User: The target is a STAS domain-containing protein from Novimethylophilus, possibly just one domain of it, and the binder is a nanobody. Where do they meet?

Target sequence: MALIEQQGQRLVIRGAMTVETVGTLLNESLPLLAADVEIDLGEVDDVDSSAISLMFEWLRLAQDRKVAVTYANLPSTMISLAKLYEVLEIIPQRAGAAH

Starting nanobody: QVQLVESGGGLVQAGGSLRLSCAVSGRTFSEYIMGWFRQAPGKEREFVATITRSGRGALYADSVKGRFTISRDTAKNMVFLQMNSLKIEDTALYYCAVLREGSGGYIFGPNNYDYWGQGTQVTVSS

This is the structural model for those sequences.
């Protein structure tokens, strides 16, 4: 189960970001990437490698639409996956939002 | 100061392959995140691929994924783009570039890159 909710300039993702949910999250996010947003991952409770792929797809869409996307509150499992694939340094994160 | 020189472009038939090279001058080549961009006539400069400092992380534009491979050789201060299964729409001037320090990891926009080569032309014929 996965949910995406817009709270002003913040998109909050809740639940799973896995192979079963990332397609739905992408489709539902399409109208929400119309302005600069911060995508808050702090309530994501299940991830697999497809989560990393979705994060880069959102960045591609953001570039195409000339809006900025920044990530916040990456779960520790997501950080571990990004390190494993050695792409953490190319995931934009807001300063002070990562603890 | 960083200087970049691309090479390996040329004329190739659709379905063919080319390997582009980017020679990087500088003392600390391994400290740079490197990218390839391309520009077709009348179009904006387009992201093609980025490779991380270690050379083990790479990201590609959807239009080239599965056909192009970015790599680097730190000992030789070289970045490469292997281009397979070339299509007419791959025709462009190809640039290598260095991601700006302080860009925050935003790799897809050309305005986030500070140093650029002069480019090497790739022309794909039918």
């Amino acid at each position: 189960m996965a949910l995406i909710e817009q709270q002003g300039q913040r998109l909050v993702i809740r639940g799973a970001m896995t192979v079963e949910t990332v397609g739905t999250l992408l489709n539902e996010s399409l109208p929400l990437l119309a302005a600069d947003v911060e995508i808050d991952l702090g309530e994501v409770d299940d991830v697999d490698s497809s989560a990393i792929s979705l994060m880069f797809e959102w960045l591609r869409l953001a570039q195409d639409r000339k809006v900025a996307v920044t990530y916040a509150n990456l779960p520790s499992t997501m950080i571990s996956l990004a390190k494993l694939y050695e792409v953490l340094e190319i995931i934009p994160q807001r300063a002070g939002a990562a603890h | 100061q960083v200087q970049l020189v691309e090479s390996g472009g040329g004329l190739v038939q659709a379905g063919g392959s080319l390997r582009l090279s980017c020679a990087v001058s500088g003392r600390t080549f391994s400290e740079y995140i490197m990218g390839w961009f391309r520009q077709a006539p009348g179009k904006e400069r387009e992201f093609v691929a980025t490779i991380t400092r270690s050379g083990r992380g790479a990201l590609y534009a959807d239009s080239v994924k599965g056909r192009f491979t970015i790599s680097r050789d730190t000992a030789k201060n070289m970045v490469f783009l292997q281009m397979n299964s070339l299509k007419i729409e791959d025709t462009a001037l190809y640039y290598c570039a260095v991601l700006r320090e302080g860009s925050g990891g935003y790799i897809f926009g050309p305005n986030n890159y500070d140093y650029w080569g002069q480019g090497t032309q790739v022309t794909v014929s039918s």

Reply: The site spans the target's helical residues Phe56 to Gln63, a strand around Val69, and a loop from Glu86 to Gln93. Numbering runs sequentially along each chain, not by an antibody scheme. All structures and binding effects here are computed, not measured.

User: The first step is Y106R in CDR3. The nanobody's Tyr106 hydrogen-bonds to the target's Thr70 and Val69 backbone, and rests against Pro92. What happens?

Reply: The variant is predicted to bind better and becomes the running best. Arg106 keeps all three contacts, so they don't explain the gain. Its positive charge may suit a target with several acidic residues around the site.

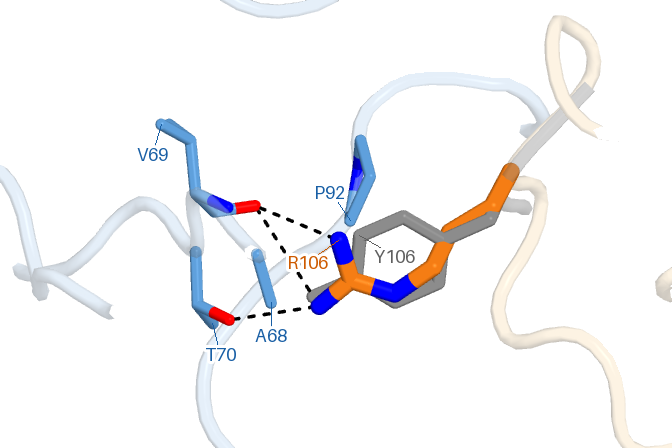
Y106R beside target Val69, Thr70 and Pro92, with the old side chain gray, the new one orange and target residues blue. Throughout, dashed lines are the polar contacts of just the one model drawn; the text counts only contacts that most of the models share.

User: What about T52A with R56I in CDR2? Thr52 lies against the target's Glu89, and Arg56 forms a salt bridge with its Glu86.

Reply: The predicted effect is strongly negative, and no reliable binding arrangement emerges. Removing a hydroxyl and a positive charge probably leaves this acidic patch short of partners, though either edit could be responsible.

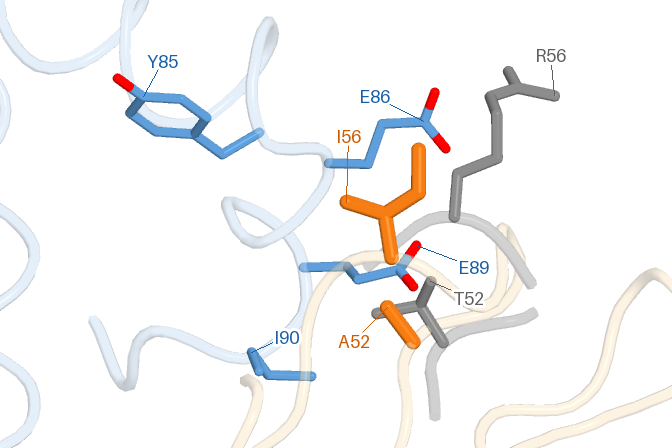
T52A and R56I with target Glu86, Glu89 and Ile90.

User: Next, G104Q comes with R106Y. Gly104 grazes the target's Ile91 and Pro92, while Arg106 contacts its Val69, Thr70 and Pro92.

Reply: This pair is expected to reduce affinity. Gln104 only brushes Ile91, Pro92 and Gln93. Tyr106 keeps the hydrogen bonds and adds packing on Val69, and the nanobody's Gly109 gains a backbone hydrogen bond to target Gln63. Those additions don't explain a loss, but giving up the arginine favored earlier might.

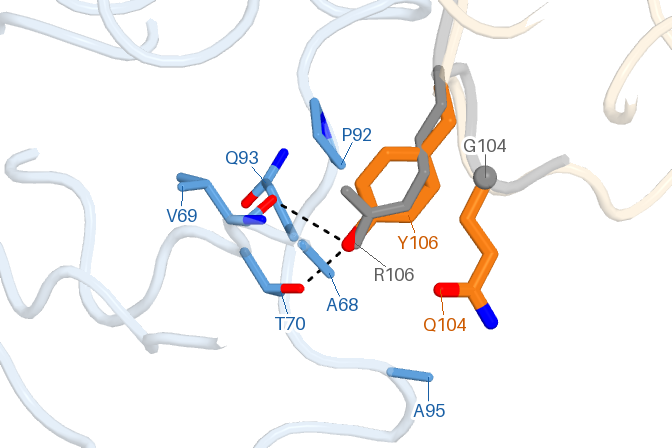
G104Q and R106Y with target Val69, Thr70, Pro92 and Gln93.

User: And A58V with L59V? The nanobody's Ala58 has no consistent contact, and its Leu59 sits against the target's Phe56 and Ile90.

Reply: Together they are expected to enhance affinity, and both join the running best. Val58 lightly touches Val87, and Val59 keeps Phe56 but lets go of Ile90. The nanobody's Thr52 gains a hydrogen bond to the target's Glu86 backbone, so the two valines may let CDR2 settle more snugly. Neither can be credited alone.

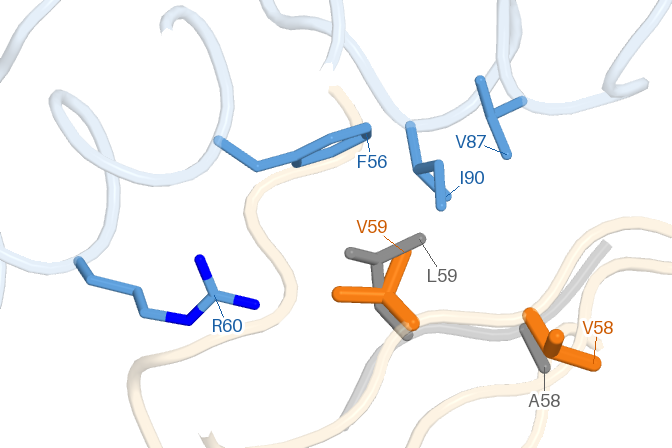
A58V and L59V with target Phe56, Val87 and Ile90.

User: Now G57S and G109L. Gly57 skims the target's Tyr85, Glu86 and Val87, and Gly109 just reaches its Gln63.

Reply: This variant is predicted to bind far worse, with no dependable placement on the target. Glycine fits tight spaces and allows backbone angles that other residues resist, so either loop may need it.

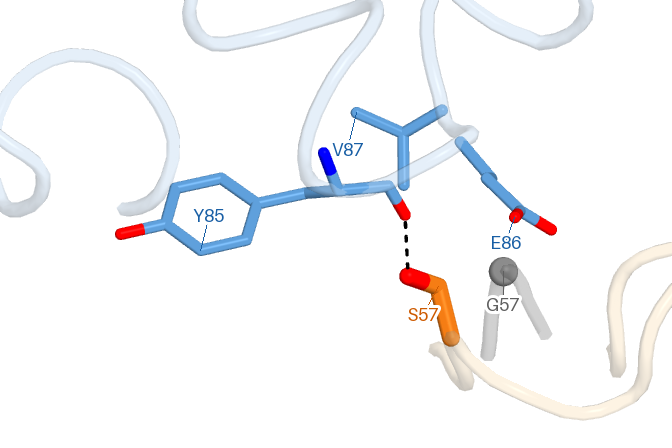
G57S with target Tyr85, Glu86 and Val87.

User: How does I107K fare? The nanobody's Ile107 presses against the target's Ile90.

Reply: It is expected to reduce affinity sharply, and the complex becomes uncertain. As a lone edit, it points directly at position 107. Lysine probably brings a charge into a hydrophobic contact, where shedding water is costly.

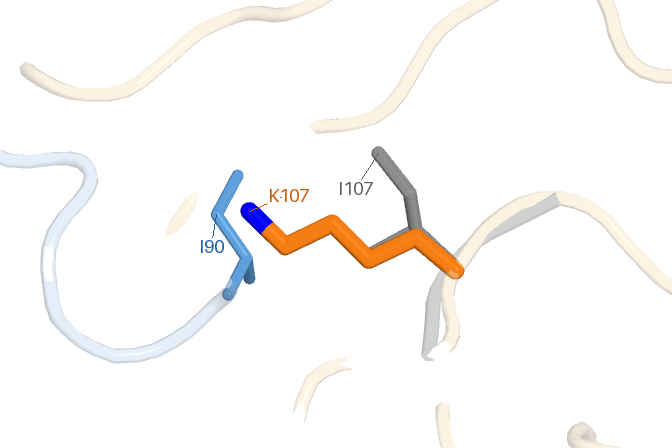
I107K, overlaid on the earlier design's pose, with target Ile90.

User: Take I33A in CDR1 with T52S. Both old residues lean on the target's Glu89 and Ile90, and Thr52 also hydrogen-bonds to its Glu86 backbone.

Reply: The predicted effect is large and negative, with no trustworthy pose. Serine retains a hydroxyl, but both edits remove carbon from the same patch, which may leave Ile90 poorly covered.

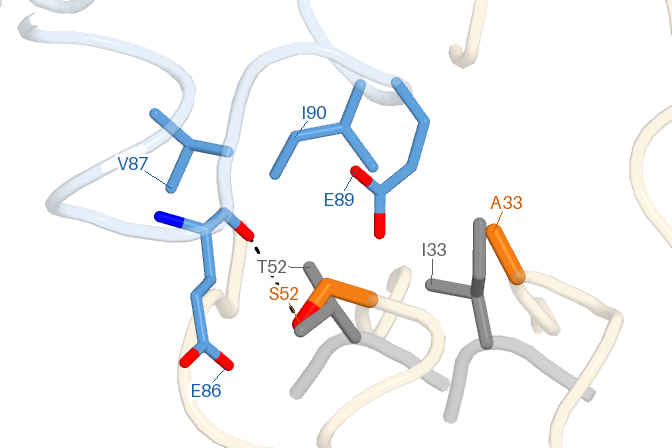
I33A and T52S with target Glu86, Glu89 and Ile90.

User: What about F108L and Y113E? The nanobody's Phe108 lies across the target's Phe56, Leu59, Arg60 and Gln63, while Tyr113 makes no lasting contact.

Reply: The pair is predicted to bind much worse, and its position on the target is unresolved. Leucine may fail to cover the helix as a flat aromatic ring does. Glu113 could also disturb CDR3 or add an unwelcome negative charge.

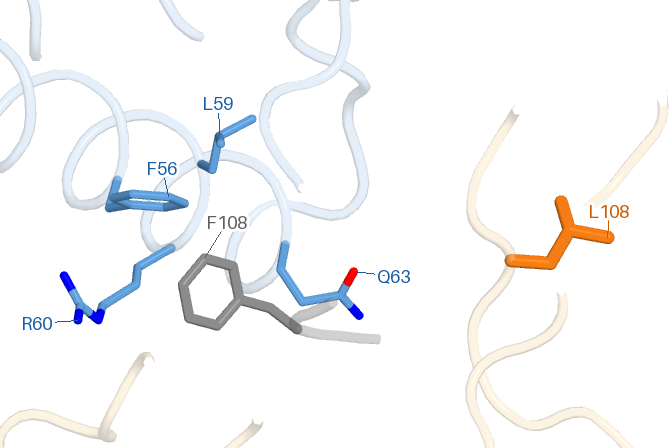
F108L, overlaid on the earlier design's pose, with target Phe56, Leu59, Arg60 and Gln63.

User: The next step pairs I33T with G57T. Ile33 contacts the target's Glu89 and Ile90, and Gly57 lies lightly along its Tyr85 to Val87.

Reply: A large drop in affinity is expected, and no convincing complex forms. Threonine makes position 33 more polar beside a hydrophobic residue, and may also crowd position 57.

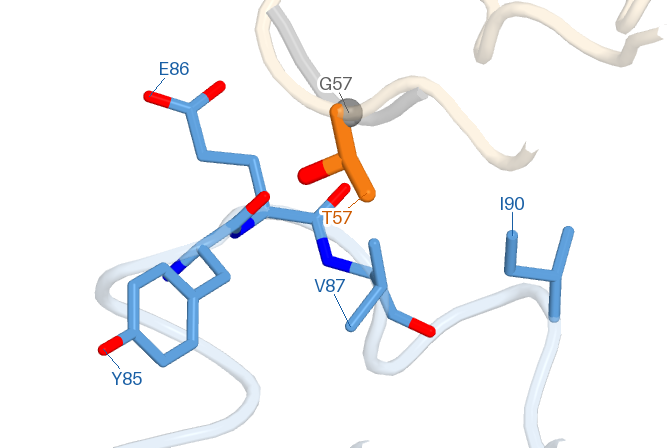
G57T, overlaid on the earlier design's pose, with target Tyr85, Glu86, Val87 and Ile90.

User: And I33E with S54I? Ile33 again starts against the target's Glu89 and Ile90, while Ser54 hydrogen-bonds to its Glu86.

Reply: This is predicted to bind far worse, without a credible pose. Glu33 would probably repel Glu89, and the side chain of Ile54 cannot donate a hydrogen bond. Either could undermine the fit.

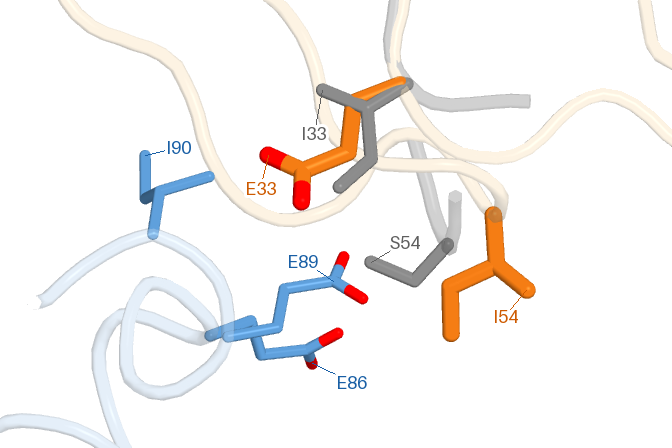
I33E and S54I, overlaid on the earlier design's pose, with target Glu86, Glu89 and Ile90.

User: Consider T52V and S54H. Thr52 hydrogen-bonds to the target's Glu86 backbone and packs against Glu89 and Ile90, and Ser54 bonds to Glu86 too.

Reply: The predicted effect is negative. Val52 preserves the packing, but His54 merely brushes the two glutamates, and both hydrogen bonds disappear. The nanobody's Arg56 trades its salt bridge and packing with Glu86 for a backbone hydrogen bond. Matching threonine's shape apparently isn't enough when the surrounding polar network is lost.

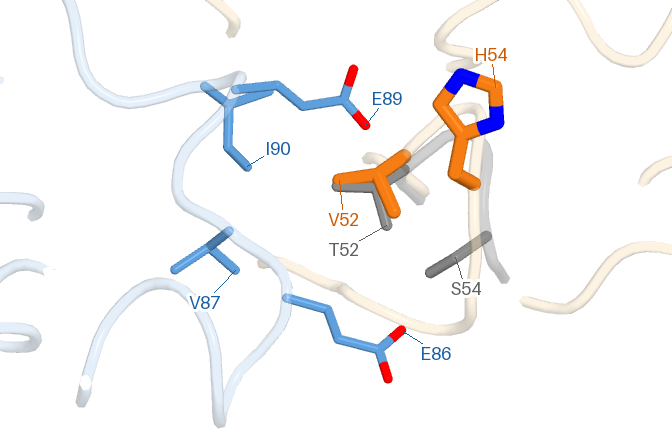
T52V and S54H with target Glu86, Glu89 and Ile90.

User: What do G105K and G109S do? Gly105 has faint contact with the target's Glu89, Ile90 and Ile91, and Gly109 with its Gln63.

Reply: They are expected to reduce affinity greatly. Lys105 packs against all three residues and Ser109 still grazes Gln63, but the nanobody's Thr52 loses its bond to the Glu86 backbone. The added bulk may shift the nanobody, so more contact need not mean a better fit.

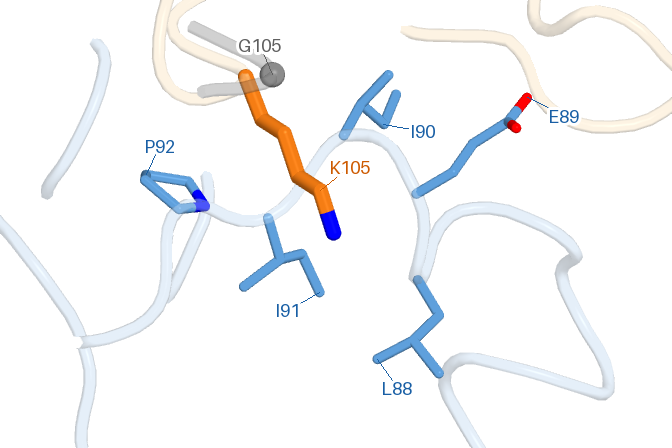
G105K with target Glu89, Ile90 and Ile91.

User: Next are G57W and R106K. Gly57 skirts the target's Tyr85 to Val87, and Arg106 hydrogen-bonds to its Val69 and Thr70 while touching Pro92.

Reply: The variant is predicted to bind much worse, leaving its placement in doubt. Tryptophan may be too large for position 57. Lysine keeps the charge at 106 but lacks arginine's flat, multi-donor tip, which could also matter.

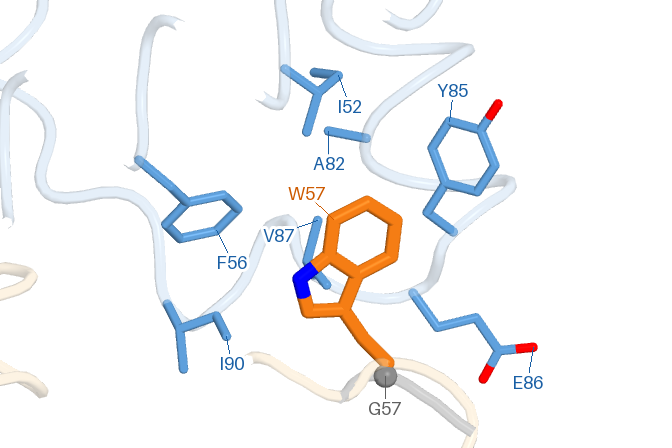
G57W, overlaid on the earlier design's pose, with target Phe56, Tyr85, Glu86, Val87 and Ile90.

User: How about T52I with R56K? Thr52 contacts the target's Glu86 backbone, Glu89 and Ile90, and Arg56 packs and pairs with Glu86.

Reply: The predicted effect is strongly negative. Ile52 rests on Glu86 and Ile90 without the hydrogen bond, and Lys56 touches Glu86 without a salt bridge. The nanobody's Ile33 also loses its packing on Ile90, and its Arg53 loses a backbone hydrogen bond to Glu89. This patch seems to need precise geometry as well as charge.

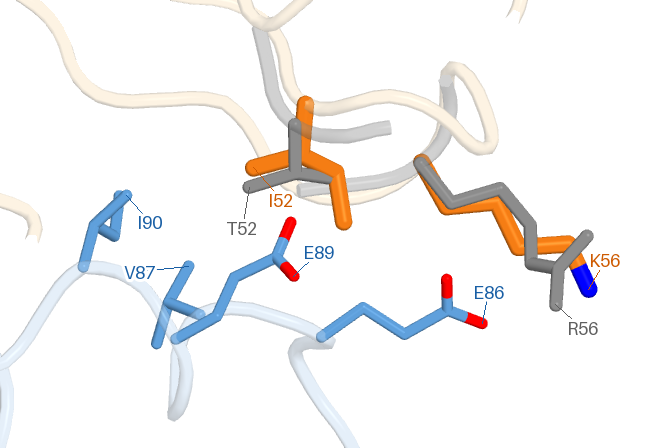
T52I and R56K with target Glu86, Glu89 and Ile90.

User: Then G57Y with G105W? These glycines lightly touch the target's Tyr85 to Val87 and Glu89 to Ile91, respectively.

Reply: Affinity is expected to fall steeply, and no arrangement is reliable. Two large rings probably find too little room along the target's loop, though their separate effects are unknown.

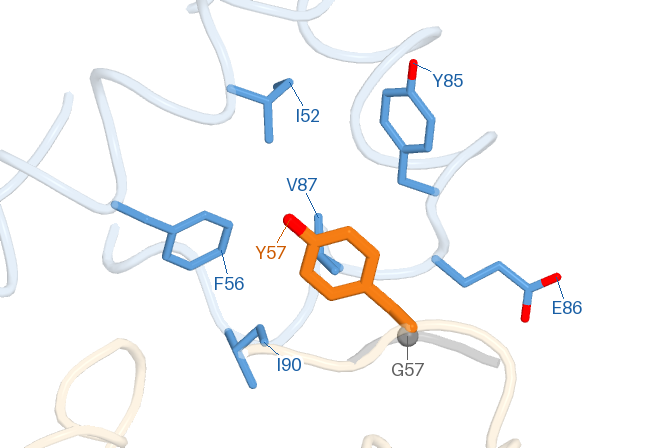
G57Y, overlaid on the earlier design's pose, with target Phe56, Tyr85, Glu86, Val87 and Ile90.

User: What about I33V with G104N? Ile33 packs against the target's Glu89 and Ile90, and Gly104 grazes its Ile91 and Pro92.

Reply: This pair is predicted to bind better, and both edits enter the running best. Val33 stays hydrophobic but touches its partners more lightly. Asn104 packs on Pro92 and hydrogen-bonds to the Gln93 backbone, which the longer glutamine did not do. That bond is a plausible source of the gain, although neither edit is isolated.

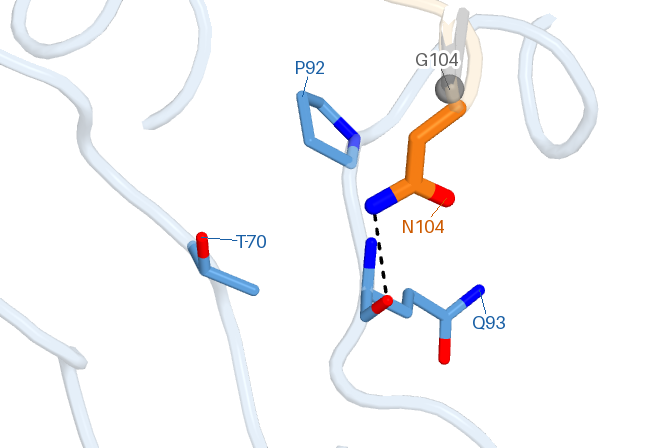
G104N with target Thr70, Pro92 and Gln93.

User: And G109L by itself? Gly109 only just touches the target's Gln63.

Reply: It is expected to reduce affinity by a wide margin. Leu109 makes the same faint contact, so contacts don't explain it; CDR3 may need glycine's backbone freedom. This edit could also account for the earlier result with G57S.

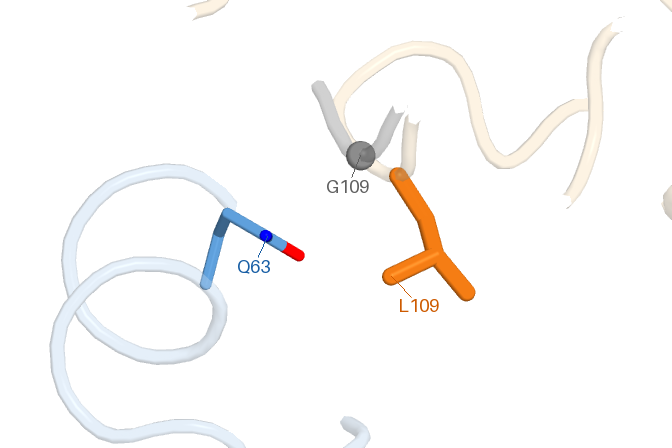
G109L with target Gln63.

User: Which design is best overall?

Reply: The one carrying I33V, A58V, L59V, G104N and Y106R. It is predicted to bind far better than the start, with a confidently modelled interface.

Final nanobody: QVQLVESGGGLVQAGGSLRLSCAVSGRTFSEYVMGWFRQAPGKEREFVATITRSGRGVVYADSVKGRFTISRDTAKNMVFLQMNSLKIEDTALYYCAVLREGSNGRIFGPNNYDYWGQGTQVTVSS

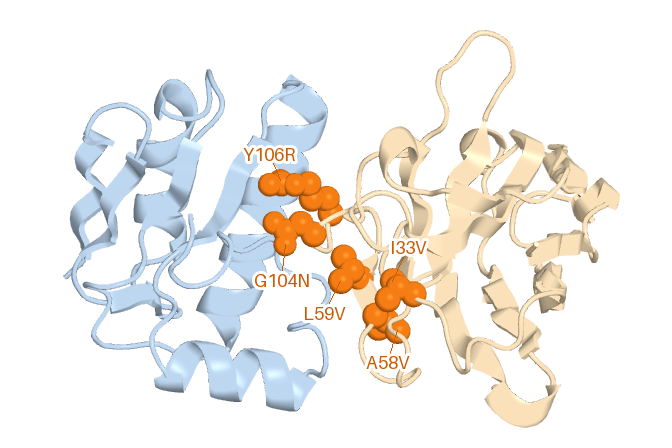
The whole final complex, with the target pale blue, the nanobody pale orange and side chains that differ from the start as orange spheres.

User: So what does this target want from a binder?

Reply: The predictions favor hydrogen-bond donors and positive charges facing the target's Glu86 and Glu89, supplied by the nanobody's Thr52, Arg53, Ser54 and Arg56. They favor hydrophobic cover for target Ile90 and Phe56, from binder Ile107, Val59 and aromatic Phe108, with valine tolerated at 33. Binder Arg106 and Asn104 add hydrogen bonds to the target's Val69, Thr70 and Gln93. Framework Glu44 and Asp62 pair with target Lys66 and Arg60, but go untested.

The predictions argue against lysine at binder position 107 and leucine at 109. Less certainly, since the evidence comes from paired edits, they argue against tiny or polar residues at 33, lost donors in CDR2, lysine in place of the interface arginines, and any side chain replacing Gly57 or Gly105.